Substitutions in an antibody Fv modelled against a Thermotogales DUF503 domain-containing protein

Target sequence: MITVFVGVLHIKFRLFGVKSLKDKRSVIKNLISRISKDYNVSIIETDSTNSKNWASIGVAMVGKDRNHIDRIFDKIVDFVEYRMGLSVIDEEREVF

Starting Fv sequences: VH: QVQLVQSGAEVKKPGASVKVSCKASGYTFTRHAISWVRQAPGQGLEWMGVINARGYTEYAQKLQGRVTMTTDTSTSTAYMELRSLRSDDTAVYYCARYGKGSLDVWGQGTTVTVSS VL: DIQMTQSPSSLSASVGDRVTITCRASEDIDLLLSWYQQKPGKAPKLLIYAANTLHTGVPSRFSGSGSGTDFTLTISSLQPEDFATYYCQQFYGSDTFGQGTKLEIK

Co-folded model of the target and the binder:
Amino acid sequence: MITVFVGVLHIKFRLFGVKSLKDKRSVIKNLISRISKDYNVSIIETDSTNSKNWASIGVAMVGKDRNHIDRIFDKIVDFVEYRMGLSVIDEEREVF
Amino acid sequence: QVQLVQSGAEVKKPGASVKVSCKASGYTFTRHAISWVRQAPGQGLEWMGVINARGYTEYAQKLQGRVTMTTDTSTSTAYMELRSLRSDDTAVYYCARYGKGSLDVWGQGTTVTVSS
Amino acid sequence: DIQMTQSPSSLSASVGDRVTITCRASEDIDLLLSWYQQKPGKAPKLLIYAANTLHTGVPSRFSGSGSGTDFTLTISSLQPEDFATYYCQQFYGSDTFGQGTKLEIK
Repeated sequence: MITVFVGVLHIKFRLFGVKSLKDKRSVIKNLISRISKDYNVSIIETDSTNSKNWASIGVAMVGKDRNHIDRIFDKIVDFVEYRMGLSVIDEEREVF
Repeated sequence: QVQLVQSGAEVKKPGASVKVSCKASGYTFTRHAISWVRQAPGQGLEWMGVINARGYTEYAQKLQGRVTMTTDTSTSTAYMELRSLRSDDTAVYYCARYGKGSLDVWGQGTTVTVSS
Repeated sequence: DIQMTQSPSSLSASVGDRVTITCRASEDIDLLLSWYQQKPGKAPKLLIYAANTLHTGVPSRFSGSGSGTDFTLTISSLQPEDFATYYCQQFYGSDTFGQGTKLEIK
């Protein structure tokens, strides 16, 4: 029997220094692009609001190992916080 | 089960400081920021600020300069220290975690009384 | 900071009544609003998040609506346990609360 896990990660974070929704879209586009380049994941912006101060992303991946999925998600969260300078407020994850 | 348990009631004199603790259990502490909210007797809720486990803090403008929030990830505990206490700082102080973009789990509250 | 103004400040109602409480934001906060219930001597409890999404375990007689600046919490048929103070909170920035609405027995 082949076991395949699906991981889902949802991160909400604050934005600082964003002056317009155009600026927000640029930041989020860059974030998504950089994560997609480094990781084999499906990723979208999930925030439907017009807030300049908040954004969220949803991430999905498949894997053979729950711990591998968790490690990749940890790296993505660290990237958002430390490399992009965005402050993670709320993170939800599940592995199926 | 997800739970926030706060330290006990405190009685302080004006000019002193108070440090309230908030111990989290039942979830991965680093995945949810902690907010502090206070409520003076007979009054509404007042947001004091937020801290995440990675060092981000944001304080309400009214309290900037008098409040410090910290965390200790090894004990899954958040702390709020309020300095230069005044009688109008008498309140119940709550910690609450951010979840689902809101404050989904609350501590039981800590009564701080500031009187001469 | 964004001001949140609740109306009414207090109201009296009977078991079985439909009750509507409103919250108005001083600027557009989209759907970034939550509703809480607080009973005397207790911590607040989350009822509604994202303006209209019912939190787990909250009875279906509670509902939220609105977006932008005007928001409504509705209790379709009051029960004895619903007499409490209700707060809205915005999450657009600095996360301020409304001043509260006290719901009392008539």

The site comprised target strand residues K12, R14, W54 and S87 to R93, a helical face bearing D78, E81 and Y82, and loops containing F16 and S48 to N53. Nothing was tested at the bench, and all structures and effects on binding were computed. Antibody residues are labelled heavy or light and numbered sequentially along each chain; unlabelled residues belong to the target. Each mutant was made from and compared with the working design, initially the starting Fv.

Light L32E + light F91Q scored above the starting Fv and became the working design. In CDR-L1, the leucine had rested against T49 and W54, whereas the glutamate formed a salt bridge with K12 and a hydrogen bond to S48. Light position 91, in CDR-L3, kept its backbone hydrogen bond to W54. Other contacts rearranged, including loss of the light D95 salt bridge to R14. Pairing an acid with K12 plausibly helped, although neither substitution was tried alone.

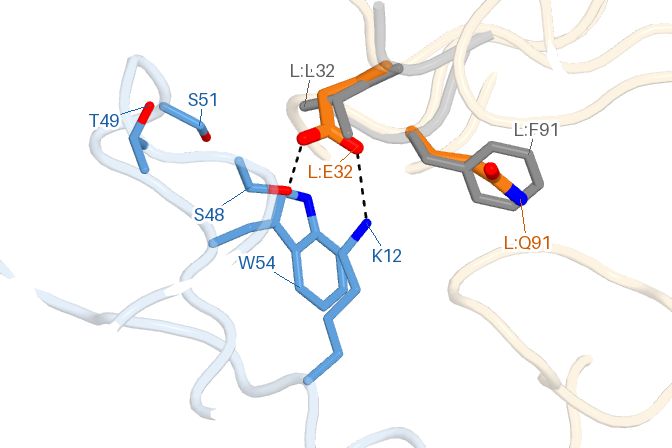
Light L32E + light F91Q beside K12, S48 and W54, with old side chains gray, new ones orange and target residues blue. Here and below, any dashes link polar atoms that lie close in one sampled model; the description keeps to bonds found in a majority of the models.

Light D30F + light G93P scored level with the working design and was not retained. Both positions had made little contact. The phenylalanine lay against S48 and T49, and the proline against W54 and I89, but light Q91 and light Y92 lost their backbone hydrogen bonds to W54. Gains and losses may have cancelled.

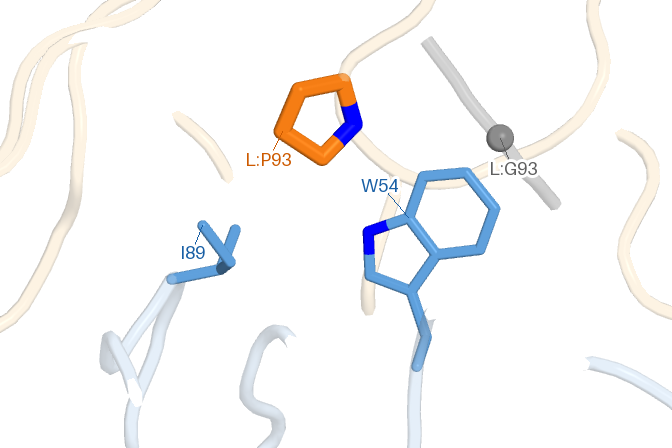
Light G93P near W54 and I89, with the two models superposed.

Heavy Y98M + light D30H was a much poorer predicted binder. Heavy Y98, in CDR-H3, had leaned on I89, while light D30 only grazed N50. The mutant could not be placed reliably, so its contacts were unknown. Losing the aromatic ring was the likelier cause, since light position 30 had already tolerated a larger residue.

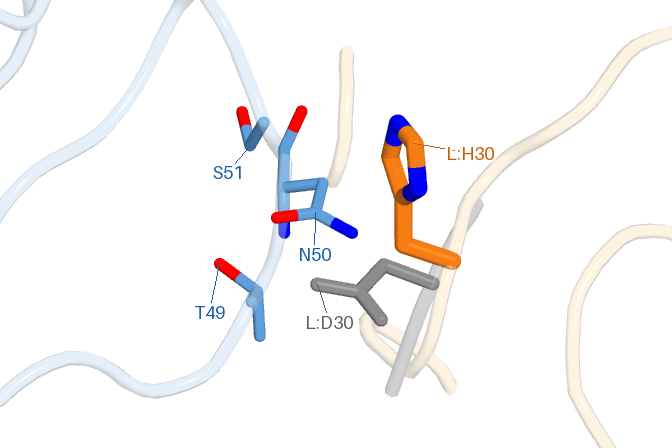
Light D30H near T49, N50 and S51.

With heavy R31L + heavy Y56N, the modelled interface deteriorated sharply. Heavy R31, in CDR-H1, had held E91 through a salt bridge and a backbone hydrogen bond. Heavy Y56, in CDR-H2, had hydrogen-bonded to R14 and covered F16, S87 and I89. No dependable pose emerged. Removal of the charge, the ring or both could have been responsible.

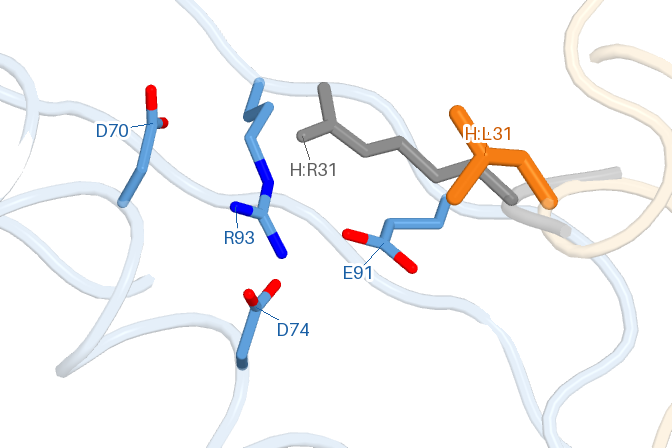
Heavy R31L with D70, D74, E91 and R93.

Heavy R31Y + heavy R54N scored far below the working design. Both arginines had formed salt bridges with E91, and heavy R54, in CDR-H2, had also lain along E81 and Y82. The Fv adopted a different pose, in which the tyrosine met Y82 and the asparagine found no lasting partner. This acidic region appeared to favor positive charge on the antibody.

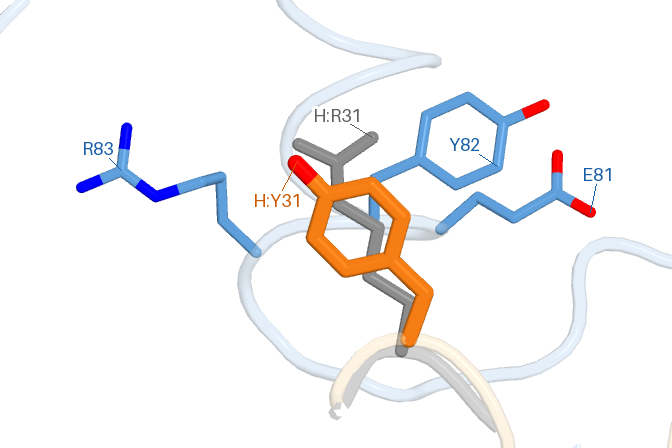
Heavy R31Y near E81, Y82 and R83, with the two models superposed.

Heavy R31E + heavy Y98L was also a far poorer predicted binder. Its placement was uncertain. A glutamate might have complemented nearby R93, but it would also have faced the like charge of E91, the arginine's former partner. The simultaneous loss of the ring over I89 prevented assigning the effect to either position.

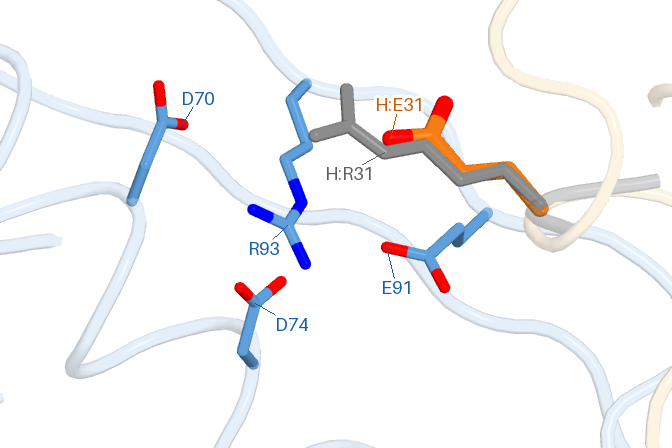
Heavy R31E with D70, D74, E91 and R93, the two models superposed.

Heavy Y56W improved the modelled interface and was carried forward. The tryptophan gave up the tyrosine's hydrogen bond to R14 but remained against R14, F16, S87 and I89. A broader ring probably covered this partly hydrophobic patch more fully, and the hydroxyl appeared dispensable.

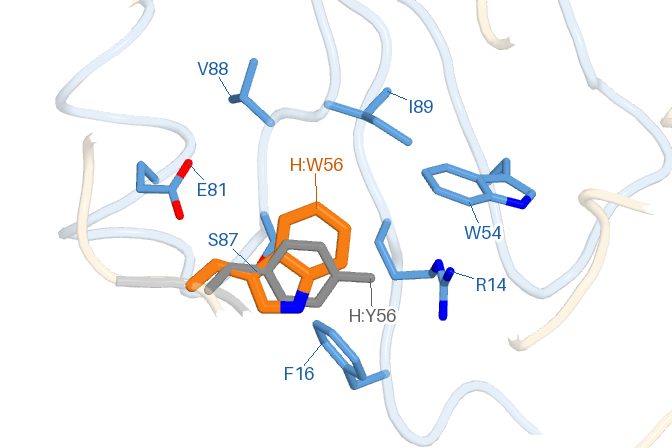
Heavy Y56W among R14, F16, S87 and I89.

Heavy Y98P scored below the working design. The proline still reached I89, but light Y92 lost its contact with S51 and its backbone hydrogen bonds to N53 and W54. The tyrosine may therefore have helped position the neighbouring light-chain loop, a role that methionine and leucine might also have filled poorly.

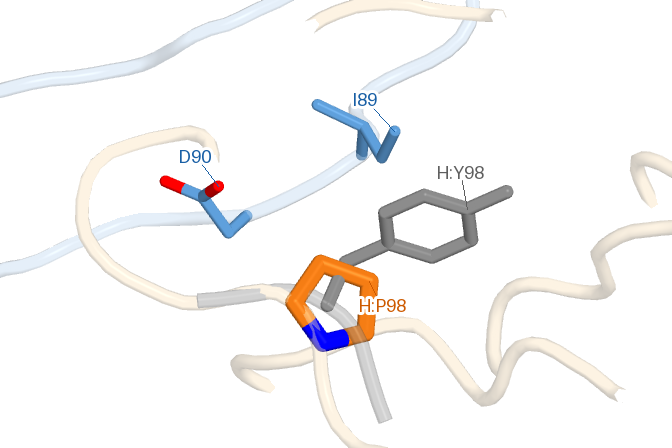
Heavy Y98P beside I89 and D90.

Heavy K100Y left predicted binding essentially unchanged and was not kept. The CDR-H3 lysine had only brushed D90 and E92. The tyrosine rested on E92 and made a backbone hydrogen bond to D90, while heavy R31 lost its salt bridge to E91, possibly offsetting the gain.

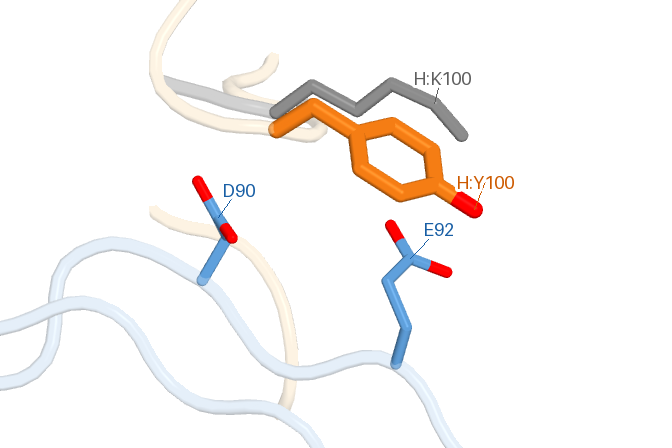
Heavy K100Y beside D90 and E92.

Heavy E58A was a poorer predicted binder. The CDR-H2 glutamate had formed a salt bridge with R14, and the alanine made no persistent contact. As a lone substitution, it gave direct support for keeping an acid opposite R14.

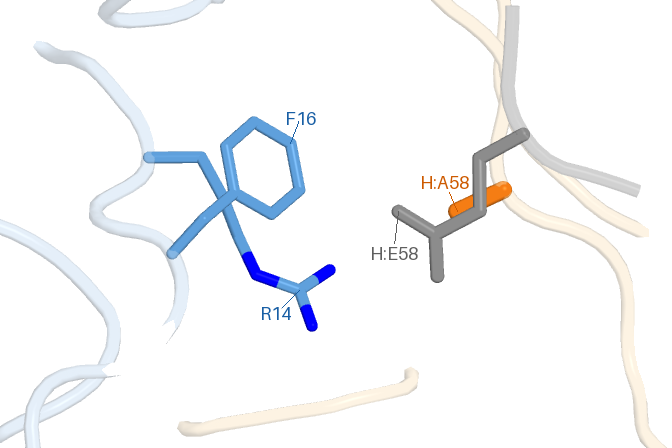
Heavy E58A near R14 and F16.

Heavy R54L + light S94W scored far below the working design. In that design, heavy R54 paired with D78 and lay across E81 and Y82, while light S94, in CDR-L3, scarcely reached R14. The mutant had no trustworthy pose. Leucine could not have supplied the salt bridge, though crowding by the tryptophan was another possible cause.

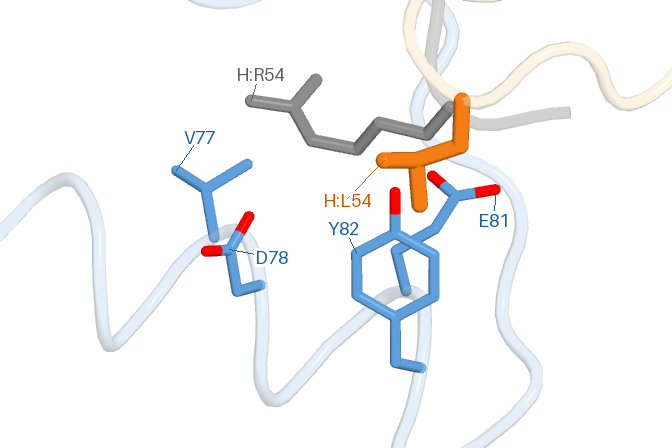
Heavy R54L with V77, D78, E81 and Y82, the two models superposed.

Heavy A33L caused a large deterioration of the modelled interface. The CDR-H1 alanine had sat against I89, with a hydrogen bond between their backbones. The leucine touched R14, F16 and I89, but the pose shifted, that bond disappeared and heavy R31 lost its hold on E91. The larger side chain probably kept the loop from approaching the target strand closely.

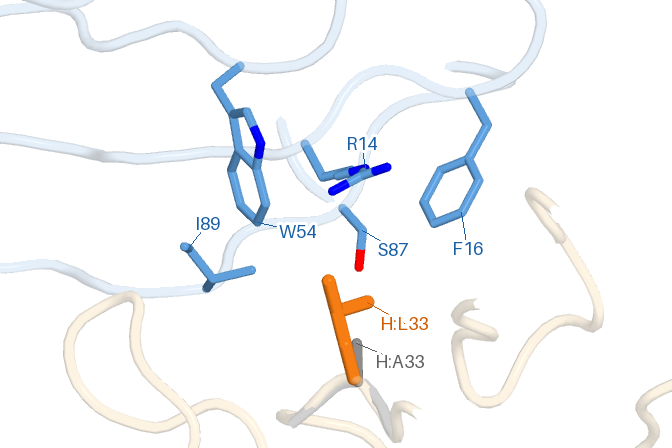
Heavy A33L near R14, F16 and I89, with the two models superposed.

Light D30R + light E32N was a much poorer predicted binder. The arginine gained contact with T49 and N50, where the aspartate had been peripheral. The asparagine hydrogen-bonded to T49 but lacked the glutamate's links to K12 and S48. This again suggested a need for negative charge near K12, although the added arginine may have contributed.

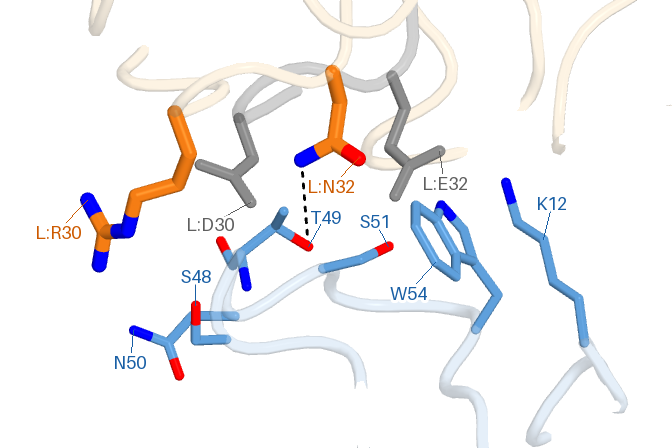
Light D30R + light E32N near K12, S48, T49 and N50.

Light S94E scored about the same as the working design and was set aside. The serine had been at the margin of R14, and the glutamate established no stable contact. Placing an acid near an arginine was apparently insufficient without the geometry for a salt bridge.

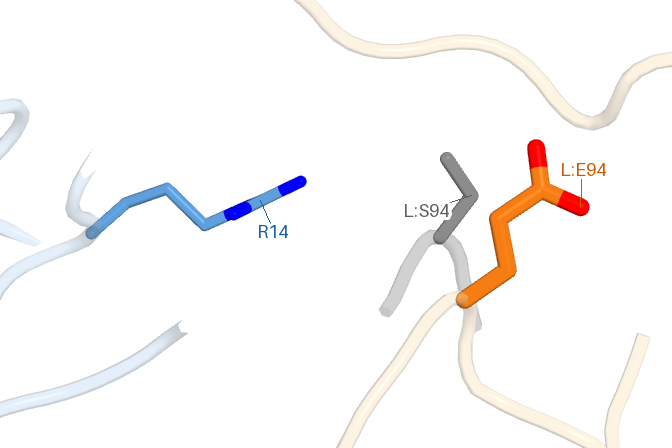
Light S94E near R14.

With heavy R31D + light Y92N, the modelled interface deteriorated severely. The arginine had engaged E91, and the CDR-L3 tyrosine had rested on S51 while its backbone bonded to N53 and W54. No reliable arrangement was obtained. Repulsion between the aspartate and E91 would fit the earlier charge reversal, but the tyrosine's share could not be separated.

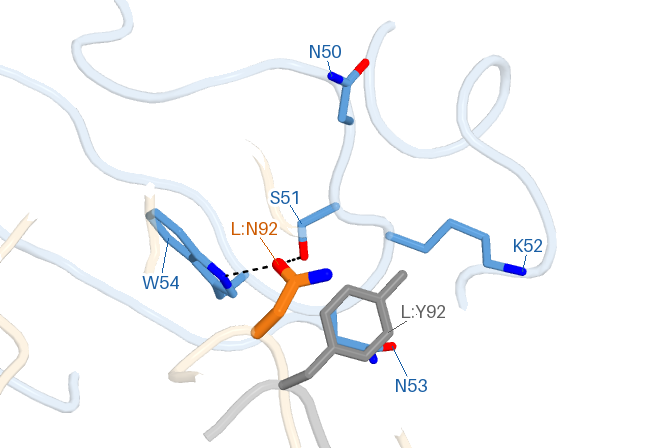
Light Y92N beside S51, N53 and W54.

Light S94L + light D95F scored above the working design and replaced it. The leucine, like the serine, hardly met R14. Light D95 had been without a steady partner, whereas the phenylalanine settled against W54 and I89. This added hydrophobic contact was the likelier source of the gain, though the substitutions were only tried together.

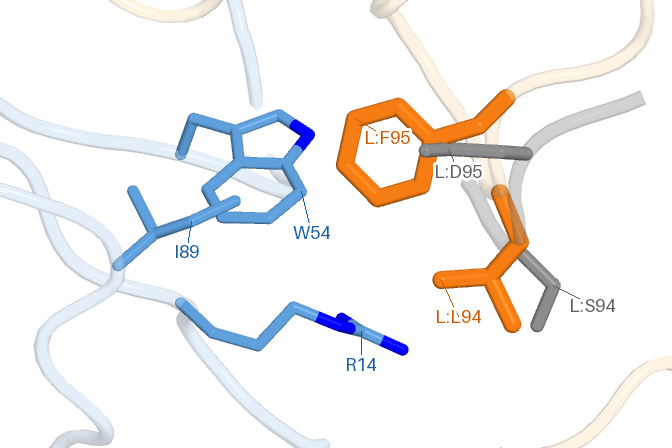
Light S94L + light D95F with R14, W54 and I89.

The best design overall combined heavy Y56W + light L32E + light F91Q + light S94L + light D95F. It was a far better predicted binder than the starting Fv, and its interface was modelled with confidence.

Final Fv sequences: VH: QVQLVQSGAEVKKPGASVKVSCKASGYTFTRHAISWVRQAPGQGLEWMGVINARGWTEYAQKLQGRVTMTTDTSTSTAYMELRSLRSDDTAVYYCARYGKGSLDVWGQGTTVTVSS VL: DIQMTQSPSSLSASVGDRVTITCRASEDIDLELSWYQQKPGKAPKLLIYAANTLHTGVPSRFSGSGSGTDFTLTISSLQPEDFATYYCQQQYGLFTFGQGTKLEIK

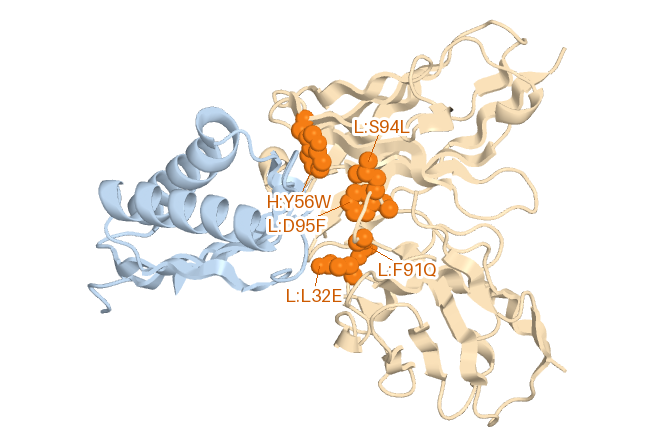
The final complex, with the target pale blue, the Fv pale orange and side chains differing from the start as orange spheres.

Overall, the predictions favored aromatic cover around I89 and W54, bordered by complementary charges. Heavy W56, heavy Y98 and light F95 supplied the rings, heavy E58 paired with R14, and light E32 with K12. Arginines at heavy positions 31 and 54 faced E91 and D78; every mutant replacing either scored far lower, although each carried a second substitution. The models also favored a small residue at heavy position 33 and preserved backbone hydrogen bonds to I89, E91, N53 and W54. They disfavored bulk at heavy position 33, proline at heavy position 98 and removal of the paired charges, and gave little reward for extra contacts gained at the expense of existing ones.